# Fitting a nanobody to a ribosomal protein L7/L12 C-terminal domain-containing protein

The nanobody covers a loop near the start of the target chain and the face of a neighbouring helix. On this target, a ribosomal protein L7/L12 C-terminal domain-containing protein, the loop mixes hydrophobic side chains with lysines and accessible backbone, while the helix presents arginines, an aspartate and a leucine.

Target sequence: MELAVKKAFIDKNDKGKIYKVGETLHTDELNRVNDLVARGICVIKSLESKQAEKVTFQDNEYDLNVVKDALESINAPVAKNAGVKGVTKAIEALSDESVTALKEALEK

Starting nanobody: QWQLVESGGGLVQAGGSLRLSCTASGFTVSNYEMAWYRQTAGNEREWVAFIDDYGNTYYAKSVKGRFTISRDNAKNTVYLQMNSLKPEDTAVYYCATLIYQRGNDYEVHWGQGTPVTVSS

Computed backbone of the complex, before any changes:
């Protein structure tokens, strides 16, 4: 289980281990999780939803990584760090044949 | 409001001594575990010593035999006596209150810190 640290705290077994705000704690000790959450020191990260970035193609929304994989599958890859804007521009630059291939790759 | 105010830091030559003080307000120091930490630039804070609510004292290996933590309950004050100081003891020293529940992790309340410089 992953916890996000919201207040600095010190490890119960190691006075030298300081957890900072913004750090992630990994623990499966349920009593520890309950204690840290009850005292407002941590929150459970599995309850903090991660918003998936979306790319629009032909009036449909797809996950960013799904579109990047589809572009790779049709031999039109984008940079590994390309974001939504970069991928959108790459799609707008595709030939009609590549647009059709991308559509078929996303329709699986 | 809980406050911790450190004092007693300064410049000292290697082999010298300093006594740091940490005066608490808003709570009674003997009811909590009290600690000293130190921090050099670009590094994490390092535990130095602590005194538990029973009065037992504990020290990091690097300072054992040279530093002594103590408290004066009448003055609501915790001390760190630092003897045989070395250049590697140069740091900002922080007083801390450690708040625990039944063997769980410690919530920490920090003081502002007092700088100590040990020259060679």
């Amino acid at each position: 289980m992953e916890l996000a640290v919201k207040k600095a705290f010190i490890d119960k077994n190691d006075k030298g281990k300081i957890y900072k705000v913004g750090e992630t704690l990994h623990t499966d000790e349920l009593n520890r999780v309950n204690d840290l959450v009850a005292r407002g020191i941590c929150v459970i990260k599995s309850l903090e939803s991660k918003q998936a970035e979306k790319v629009t193609f032909q009036d449909n929304e797809y996950d960013l990584n799904v579109v990047k994989d589809a572009l790779e599958s049709i031999n039109a890859p984008v940079a590994k760090n390309a974001g939504v804007k970069g991928v959108t521009k790459a799609i707008e630059a595709l030939s009609d044949e590549s647009v059709t291939a991308l559509k078929e790759a996303l329709e699986k | 409001q809980w406050q911790l105010v450190e004092s007693g830091g300064g410049l000292v030559q290697a082999g010298g001594s300093l006594r740091l003080s940490c005066t608490a307000s808003g709570f009674t120091v003997s009811n909590y575990e009290m600690a000293w930490y130190r921090q050099t630039a670009g590094n994490e804070r390092e535990w130095v010593a602590f005194i538990d609510d029973y009065g037992n004292t504990y020290y990091a290996k690097s300072v054992k035999g040279r530093f002594t933590i103590s408290r004066d309950n009448a003055k609501n004050t915790v001390y760190l006596q630092m003897n045989s100081l070395k250049p590697e003891d140069t740091a900002v020293y922080y007083c801390a209150t450690l708040i625990y529940q039944r063997g769980n992790d410690y919530e920490v309340h920090w003081g502002q810190g007092t700088p100590v410089t040990v020259s060679s």

Numbering is sequential along each chain and follows no antibody scheme. All structures and binding outcomes here are computational estimates, and none has been measured. Each round makes one or more substitutions in the incumbent, the best design so far, and is judged against it.

## Round 1: D105->I

Predicted affinity falls sharply with D105->I in the binder's CDR3. The aspartate forms a salt bridge with target R32, hydrogen bonds to the backbone of target K12 and rests against target F9 and L36. The variant has no reliable binding pose, plausibly because isoleucine cannot replace those polar side-chain contacts. The starting design stays.

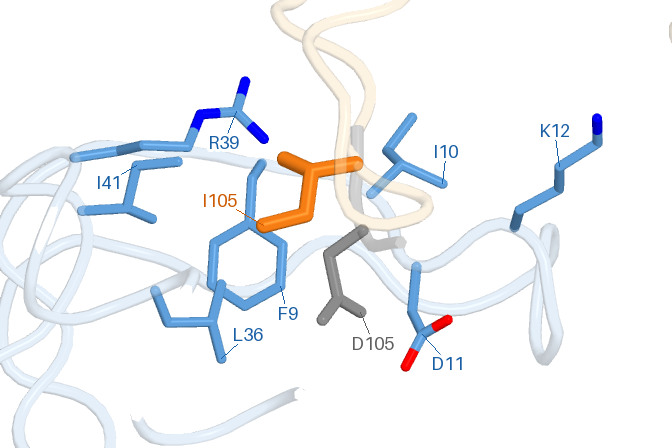
D105->I near target F9, K12, L36 and R39, with the old side chain gray, the new one orange and target residues blue. Only one of the repeated predictions is pictured each time, with dashes for its possible hydrogen bonds; a bond that most other predictions lack is treated as absent in the text.

## Round 2: D105->K

D105->K ranks far lower than the incumbent and yields no dependable complex. The original aspartate lies near target D11 and D35, so a positive charge might look attractive. However, target K12, R32 and R39 are also close, and lysine probably trades a salt bridge for repulsion.

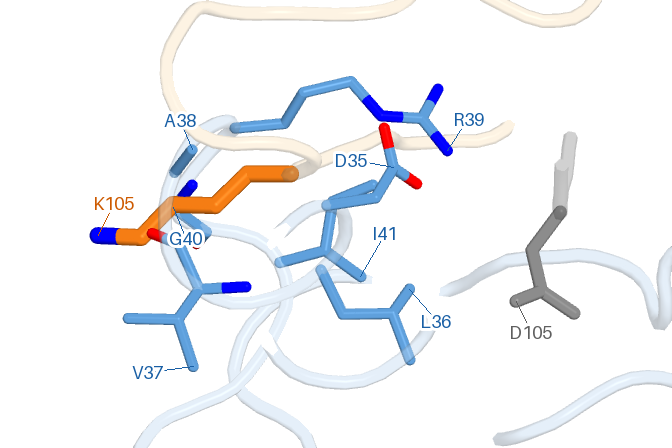
D105->K, with the variant laid onto the earlier pose, beside target D35, L36, R39 and I41.

## Round 3: Y58->D/Y106->R

Y58->D/Y106->R is expected to enhance affinity. In CDR2, Y58 makes no consistent target contact, whereas D58 forms a salt bridge with target K15. In CDR3, R106 keeps the backbone pairing with target I10 and exchanges tyrosine's packing and its hydrogen bond to target K15 for a bond to the target K12 backbone.

Binder V108 also gains a backbone hydrogen bond with target A8 and contact with target F9, while binder E33 and L98 lose touch with target K15. Neither substitution can be credited alone, and both enter the incumbent.

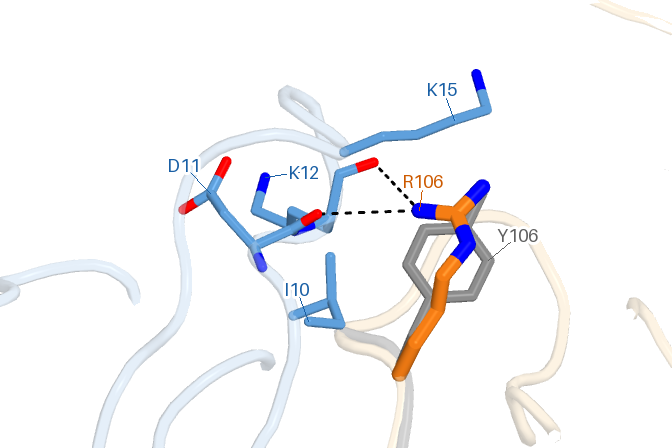
Y106->R beside target I10, D11, K12 and K15.

## Round 4: R106->Y/V108->L

With R106->Y/V108->L, predicted binding is much weaker. Both incumbent residues pair with the target loop's backbone, and V108 nestles against target A8, F9 and I10. The variant cannot be placed with confidence. Since the starting design accommodates Y106, leucine is the likelier cause, though this pair does not isolate it.

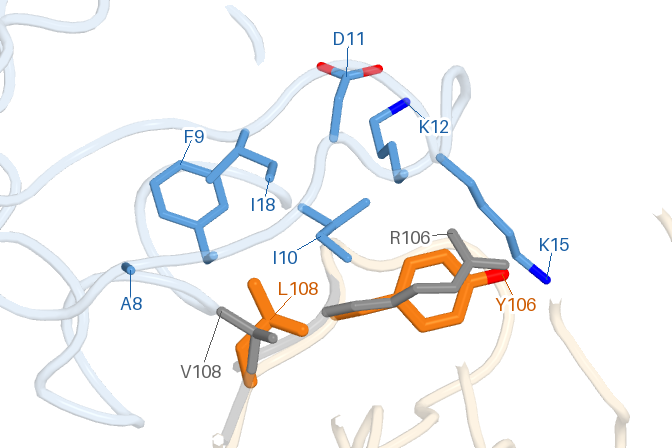
R106->Y/V108->L along target A8, F9, I10, K12 and K15.

## Round 5: N104->D/R106->Y

N104->D/R106->Y is inferior by the score. Binder N104 hydrogen bonds to target D35, and aspartate replaces that bond with a meeting of like charges. Binder Y106, E33 and L98 regain their contacts with target K15, but binder D58 loses its salt bridge. Either repulsion or this rearrangement could explain the drop.

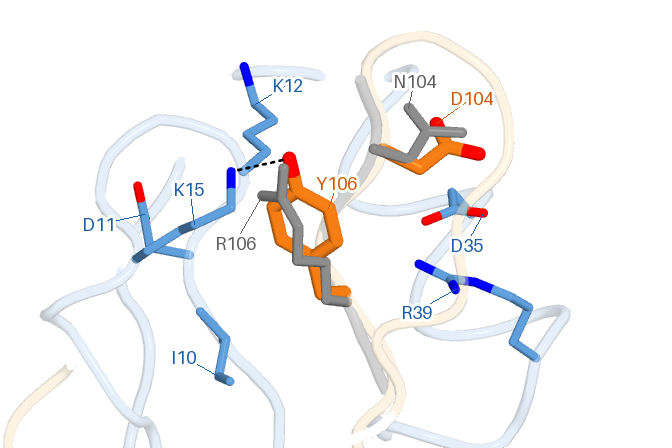
N104->D/R106->Y with target I10, K12, K15, D35 and R39.

## Round 6: F50->Q/G103->Y

The pair F50->Q/G103->Y ranks lower. In CDR2, glutamine lies against target K15 as phenylalanine does. In CDR3, G103 only grazes target K12, while tyrosine reaches target D35. These contacts do not explain the loss or show which substitution causes it.

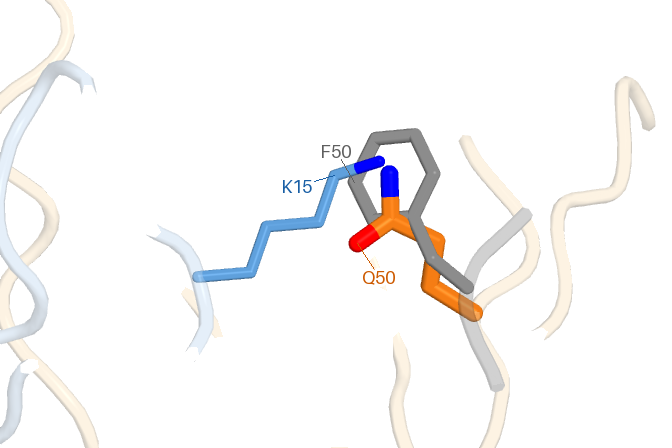
F50->Q next to target K15.

## Round 7: D105->W/E107->W

D105->W/E107->W is expected to reduce affinity greatly. These CDR3 acids form salt bridges in the incumbent, D105 with target R32 and E107 with target K7. Tryptophans remove the charges and add considerable bulk, and either effect could be why no credible pose emerges.

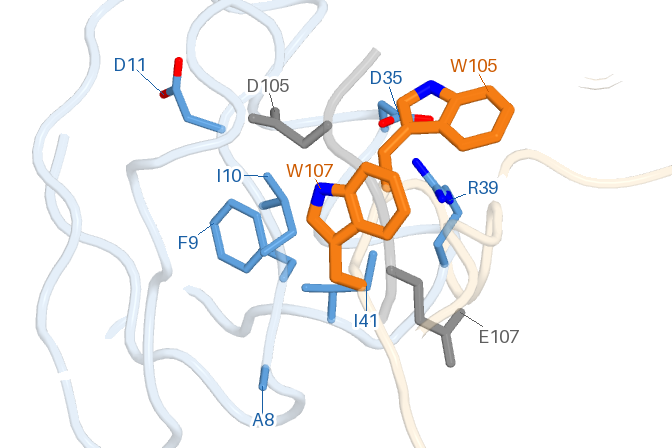
D105->W/E107->W, superimposed on the earlier pose, near target A8, F9, I10, D35 and R39.

## Round 8: R106->E

Predicted affinity falls steeply with R106->E. Arginine hydrogen bonds to the target backbone at K12, and the glutamate variant has no trustworthy pose. A carboxylate cannot donate a hydrogen bond to a backbone carbonyl and may also be repelled by target D11, despite the lysines nearby.

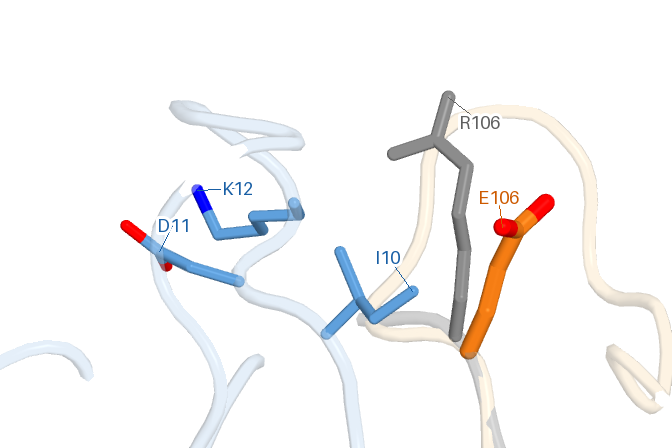
R106->E beside target I10, D11 and K12.

## Round 9: V108->M

V108->M is far inferior by the score. Valine fits against target A8, F9 and I10 while its backbone pairs with target A8. With methionine, the binder's placement becomes uncertain. Hydrophobicity alone seems insufficient: a short, beta-branched residue may both fit the space and favor the extended backbone needed for pairing.

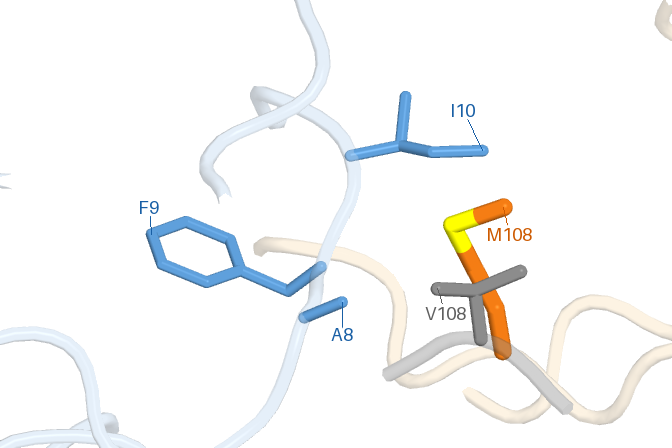
V108->M against target A8, F9 and I10.

## Round 10: G103->Y

On its own, G103->Y makes predicted binding weaker. Tyrosine adds packing against target N31 and D35, so the contacts offer no clear reason. Glycine may allow a CDR3 conformation that tyrosine strains. This substitution could account for round 6, leaving the effect of F50->Q unknown.

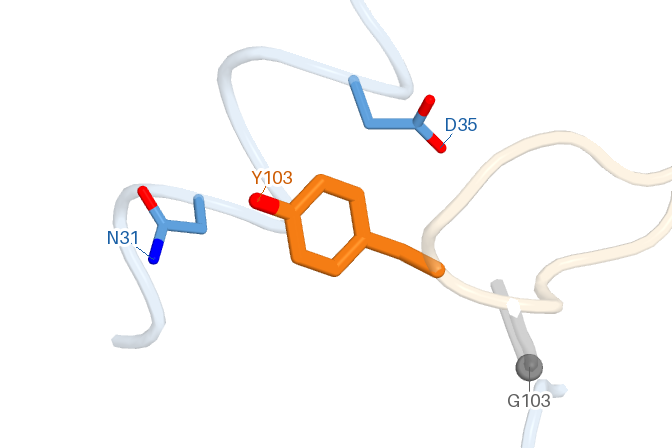
G103->Y near target N31 and D35, with the old binder laid onto the new pose.

## Round 11: R106->I

R106->I ranks lower than the incumbent. Isoleucine keeps the backbone pairing with target I10 and leans on that residue, but loses the hydrogen bond to the target K12 backbone. Binder W47, F50 and D58 all lose contact with target K15, although binder Y100 gains a hydrogen bond to it. Position 106 thus appears to influence how the rest of the binder meets that lysine.

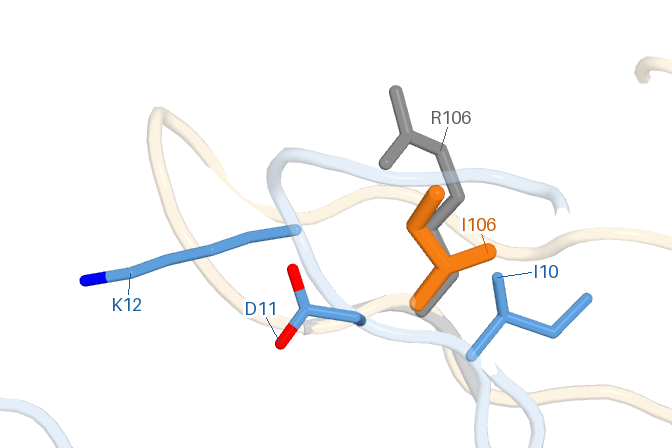
R106->I with target I10, D11 and K12.

## Round 12: N104->Q

Predicted affinity rises with N104->Q. Glutamine preserves the hydrogen bond and packing with target D35 and also touches target R39. Its extra methylene probably extends the reach along the helix while retaining a neutral amide. Q104 joins D58 and R106 in the incumbent.

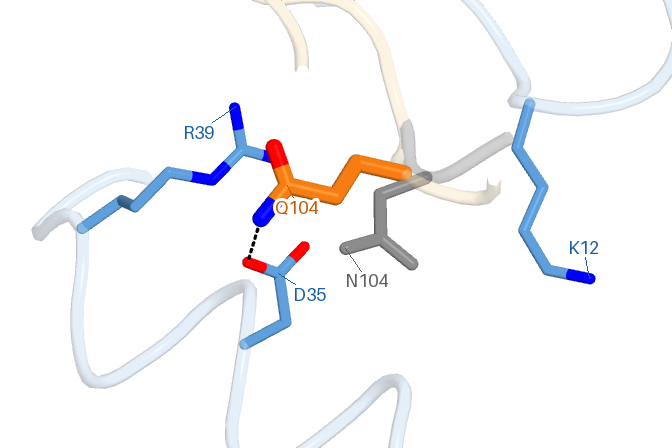
N104->Q among target K12, D35 and R39.

## Round 13: Y100->D/R106->Y

Y100->D/R106->Y is expected to reduce affinity. CDR3 position 100 only brushes target R39 with either residue. Y106 avoids arginine's like-charge approach to target K15, but gives up the hydrogen bonds that R106 now makes to the target backbone at D11 and K12.

Binder Q104 also loses its bond to target D35 and contact with target R39, and binder V108 parts from target F9. New packing by binder L98 and Q101 apparently does not compensate, though the substitutions' effects cannot be separated.

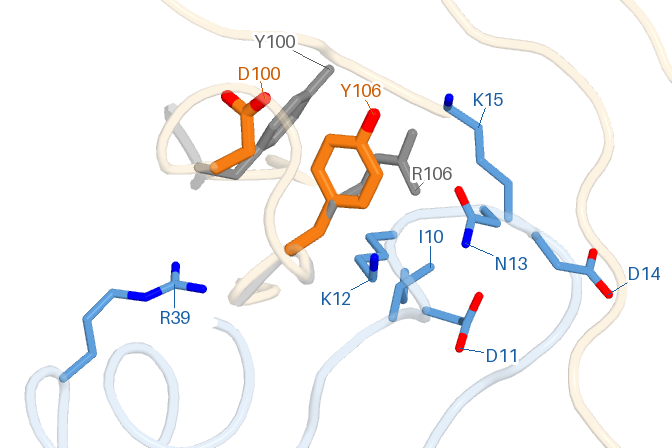
Y100->D/R106->Y near target I10, D11, K12, K15 and R39.

## Round 14: V108->L

V108->L alone ranks far lower. Valine's fit against target A8, F9 and I10 gives way to a complex too uncertain to interpret. Leucine is just one carbon larger but branches farther from the backbone, which suggests a strict shape requirement. This substitution could by itself explain round 4.

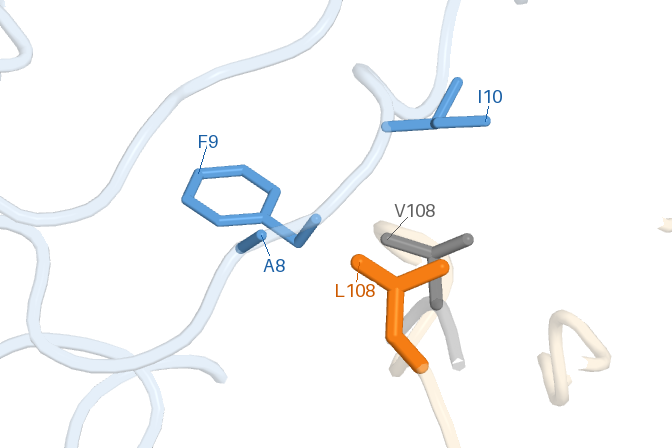
V108->L beside target A8, F9 and I10.

## Round 15: Q104->D

Predicted binding is weaker with Q104->D. Aspartate still touches target D35, but loses the hydrogen bond to it and the contact with target R39. A salt bridge gained between binder E107 and target K7 does not rescue the ranking. As in round 5, an acid facing target D35 seems less suitable than an amide.

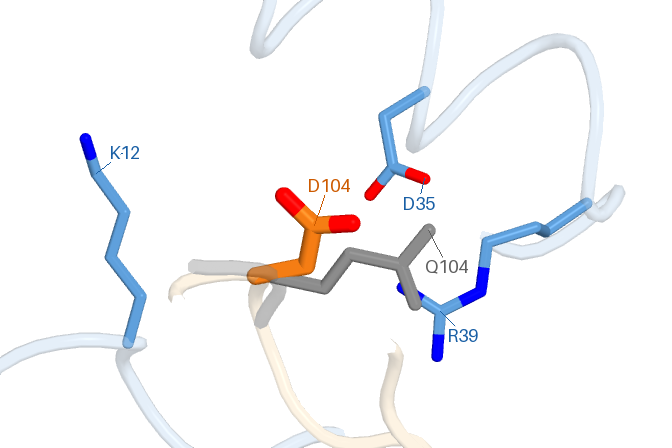
Q104->D with target K12, D35 and R39.

## Round 16: F50->D

F50->D is superior by the score. Phenylalanine simply rests against target K15, whereas aspartate forms a salt bridge with it, alongside the one from binder D58. Matching the lysine's charge appears to be worth more here than aromatic packing. D50 is carried into the incumbent.

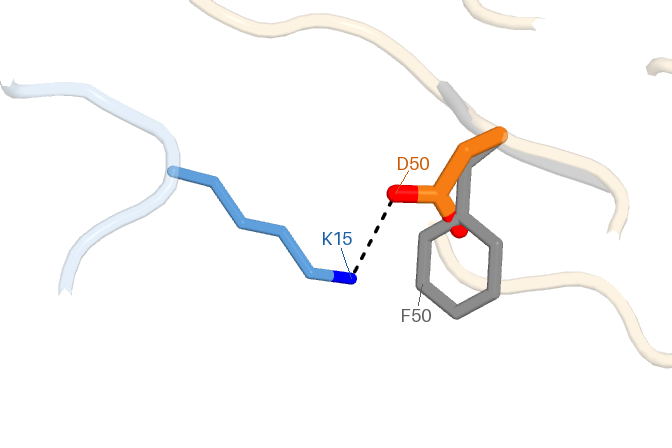
F50->D next to target K15.

## Round 17: V108->W

With V108->W, predicted affinity falls a long way, and no convincing pose is found. The indole is probably too large for valine's place against target A8, F9 and I10, where it could prevent backbone pairing. That reading agrees with the methionine and leucine results.

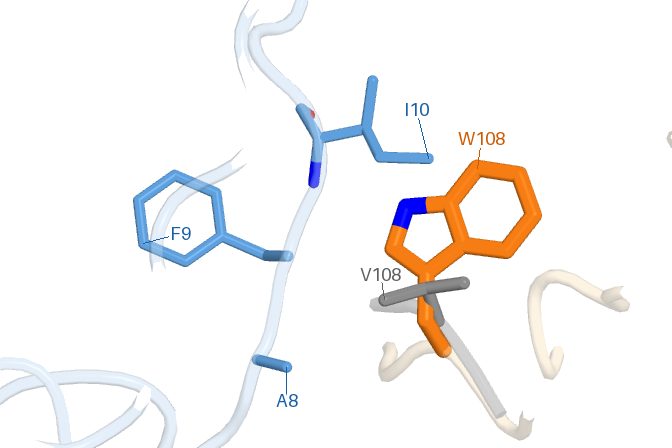
V108->W, overlaid on the earlier pose, at target A8, F9 and I10.

## Round 18: D50->E/D105->S

D50->E/D105->S ranks much lower and leaves the binding geometry unresolved. Glutamate retains the charge that D50 offers target K15, but on a longer side chain. Serine removes the charge that D105 offers target R32. The earlier results at position 105 make serine the main suspect, although E50 is not tested separately.

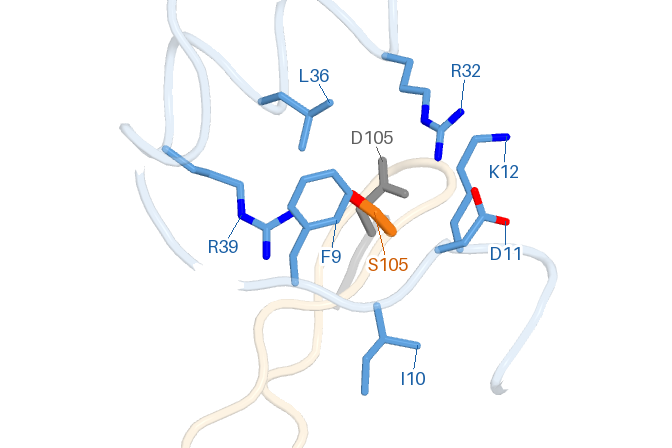
D105->S, laid onto the earlier pose, among target F9, K12, R32, L36 and R39.

## Round 19: V108->L

V108->L, now in the design carrying D50, again gives far weaker predicted binding. Valine pairs with the backbone of target A8 and contacts target A8, F9 and I10, while the leucine variant cannot be positioned reliably. The added CDR2 salt bridge does not seem to make this site more forgiving.

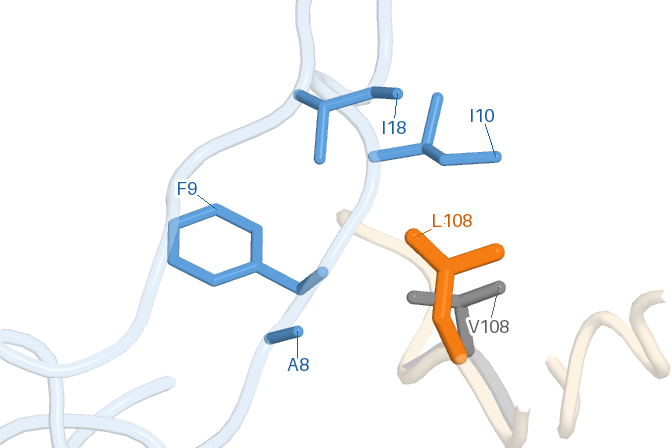
V108->L near target A8, F9, I10 and I18.

## The resulting design

The best design overall is the incumbent from round 16, carrying F50->D/Y58->D/N104->Q/Y106->R. It ranks far higher than the start, and its interface is predicted with confidence.

Final nanobody: QWQLVESGGGLVQAGGSLRLSCTASGFTVSNYEMAWYRQTAGNEREWVADIDDYGNTDYAKSVKGRFTISRDNAKNTVYLQMNSLKPEDTAVYYCATLIYQRGQDREVHWGQGTPVTVSS

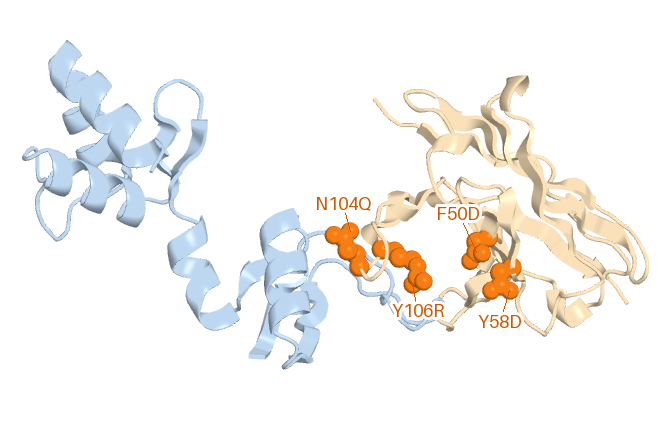
The whole final complex, with the target pale blue, the binder pale orange and side chains that differ from the start as orange spheres.

## What this target wants from a binder

The predictions favor a CDR3 that lies along the target loop, with binder positions 106 and 108 pairing backbone to backbone with target I10 and A8. At 108 they favor compact valine, since leucine, methionine and tryptophan all rank far lower. At 106, arginine offers further hydrogen bonding to the target backbone and outranks isoleucine and especially glutamate. Its advantage over tyrosine is seen only in paired substitutions.

Toward the helix, the predictions favor aspartate at binder position 105, bridging to target R32, and glutamine at 104, spanning target D35 and R39. Around target K15 they favor an acidic CDR2 with D50 and D58, though only D50 is tested alone. Binder framework residues Y37, W47 and W110 supply packing across target I10, K15 and I18, but are never varied.

The changes to avoid, by these predictions, are enlarging V108, removing the carboxylate at 105, placing an acid at 104 or 106, and replacing G103 with tyrosine. Charge needs to be matched locally: an aspartate that is expected to enhance affinity beside target K15 is expected to reduce it beside target D35.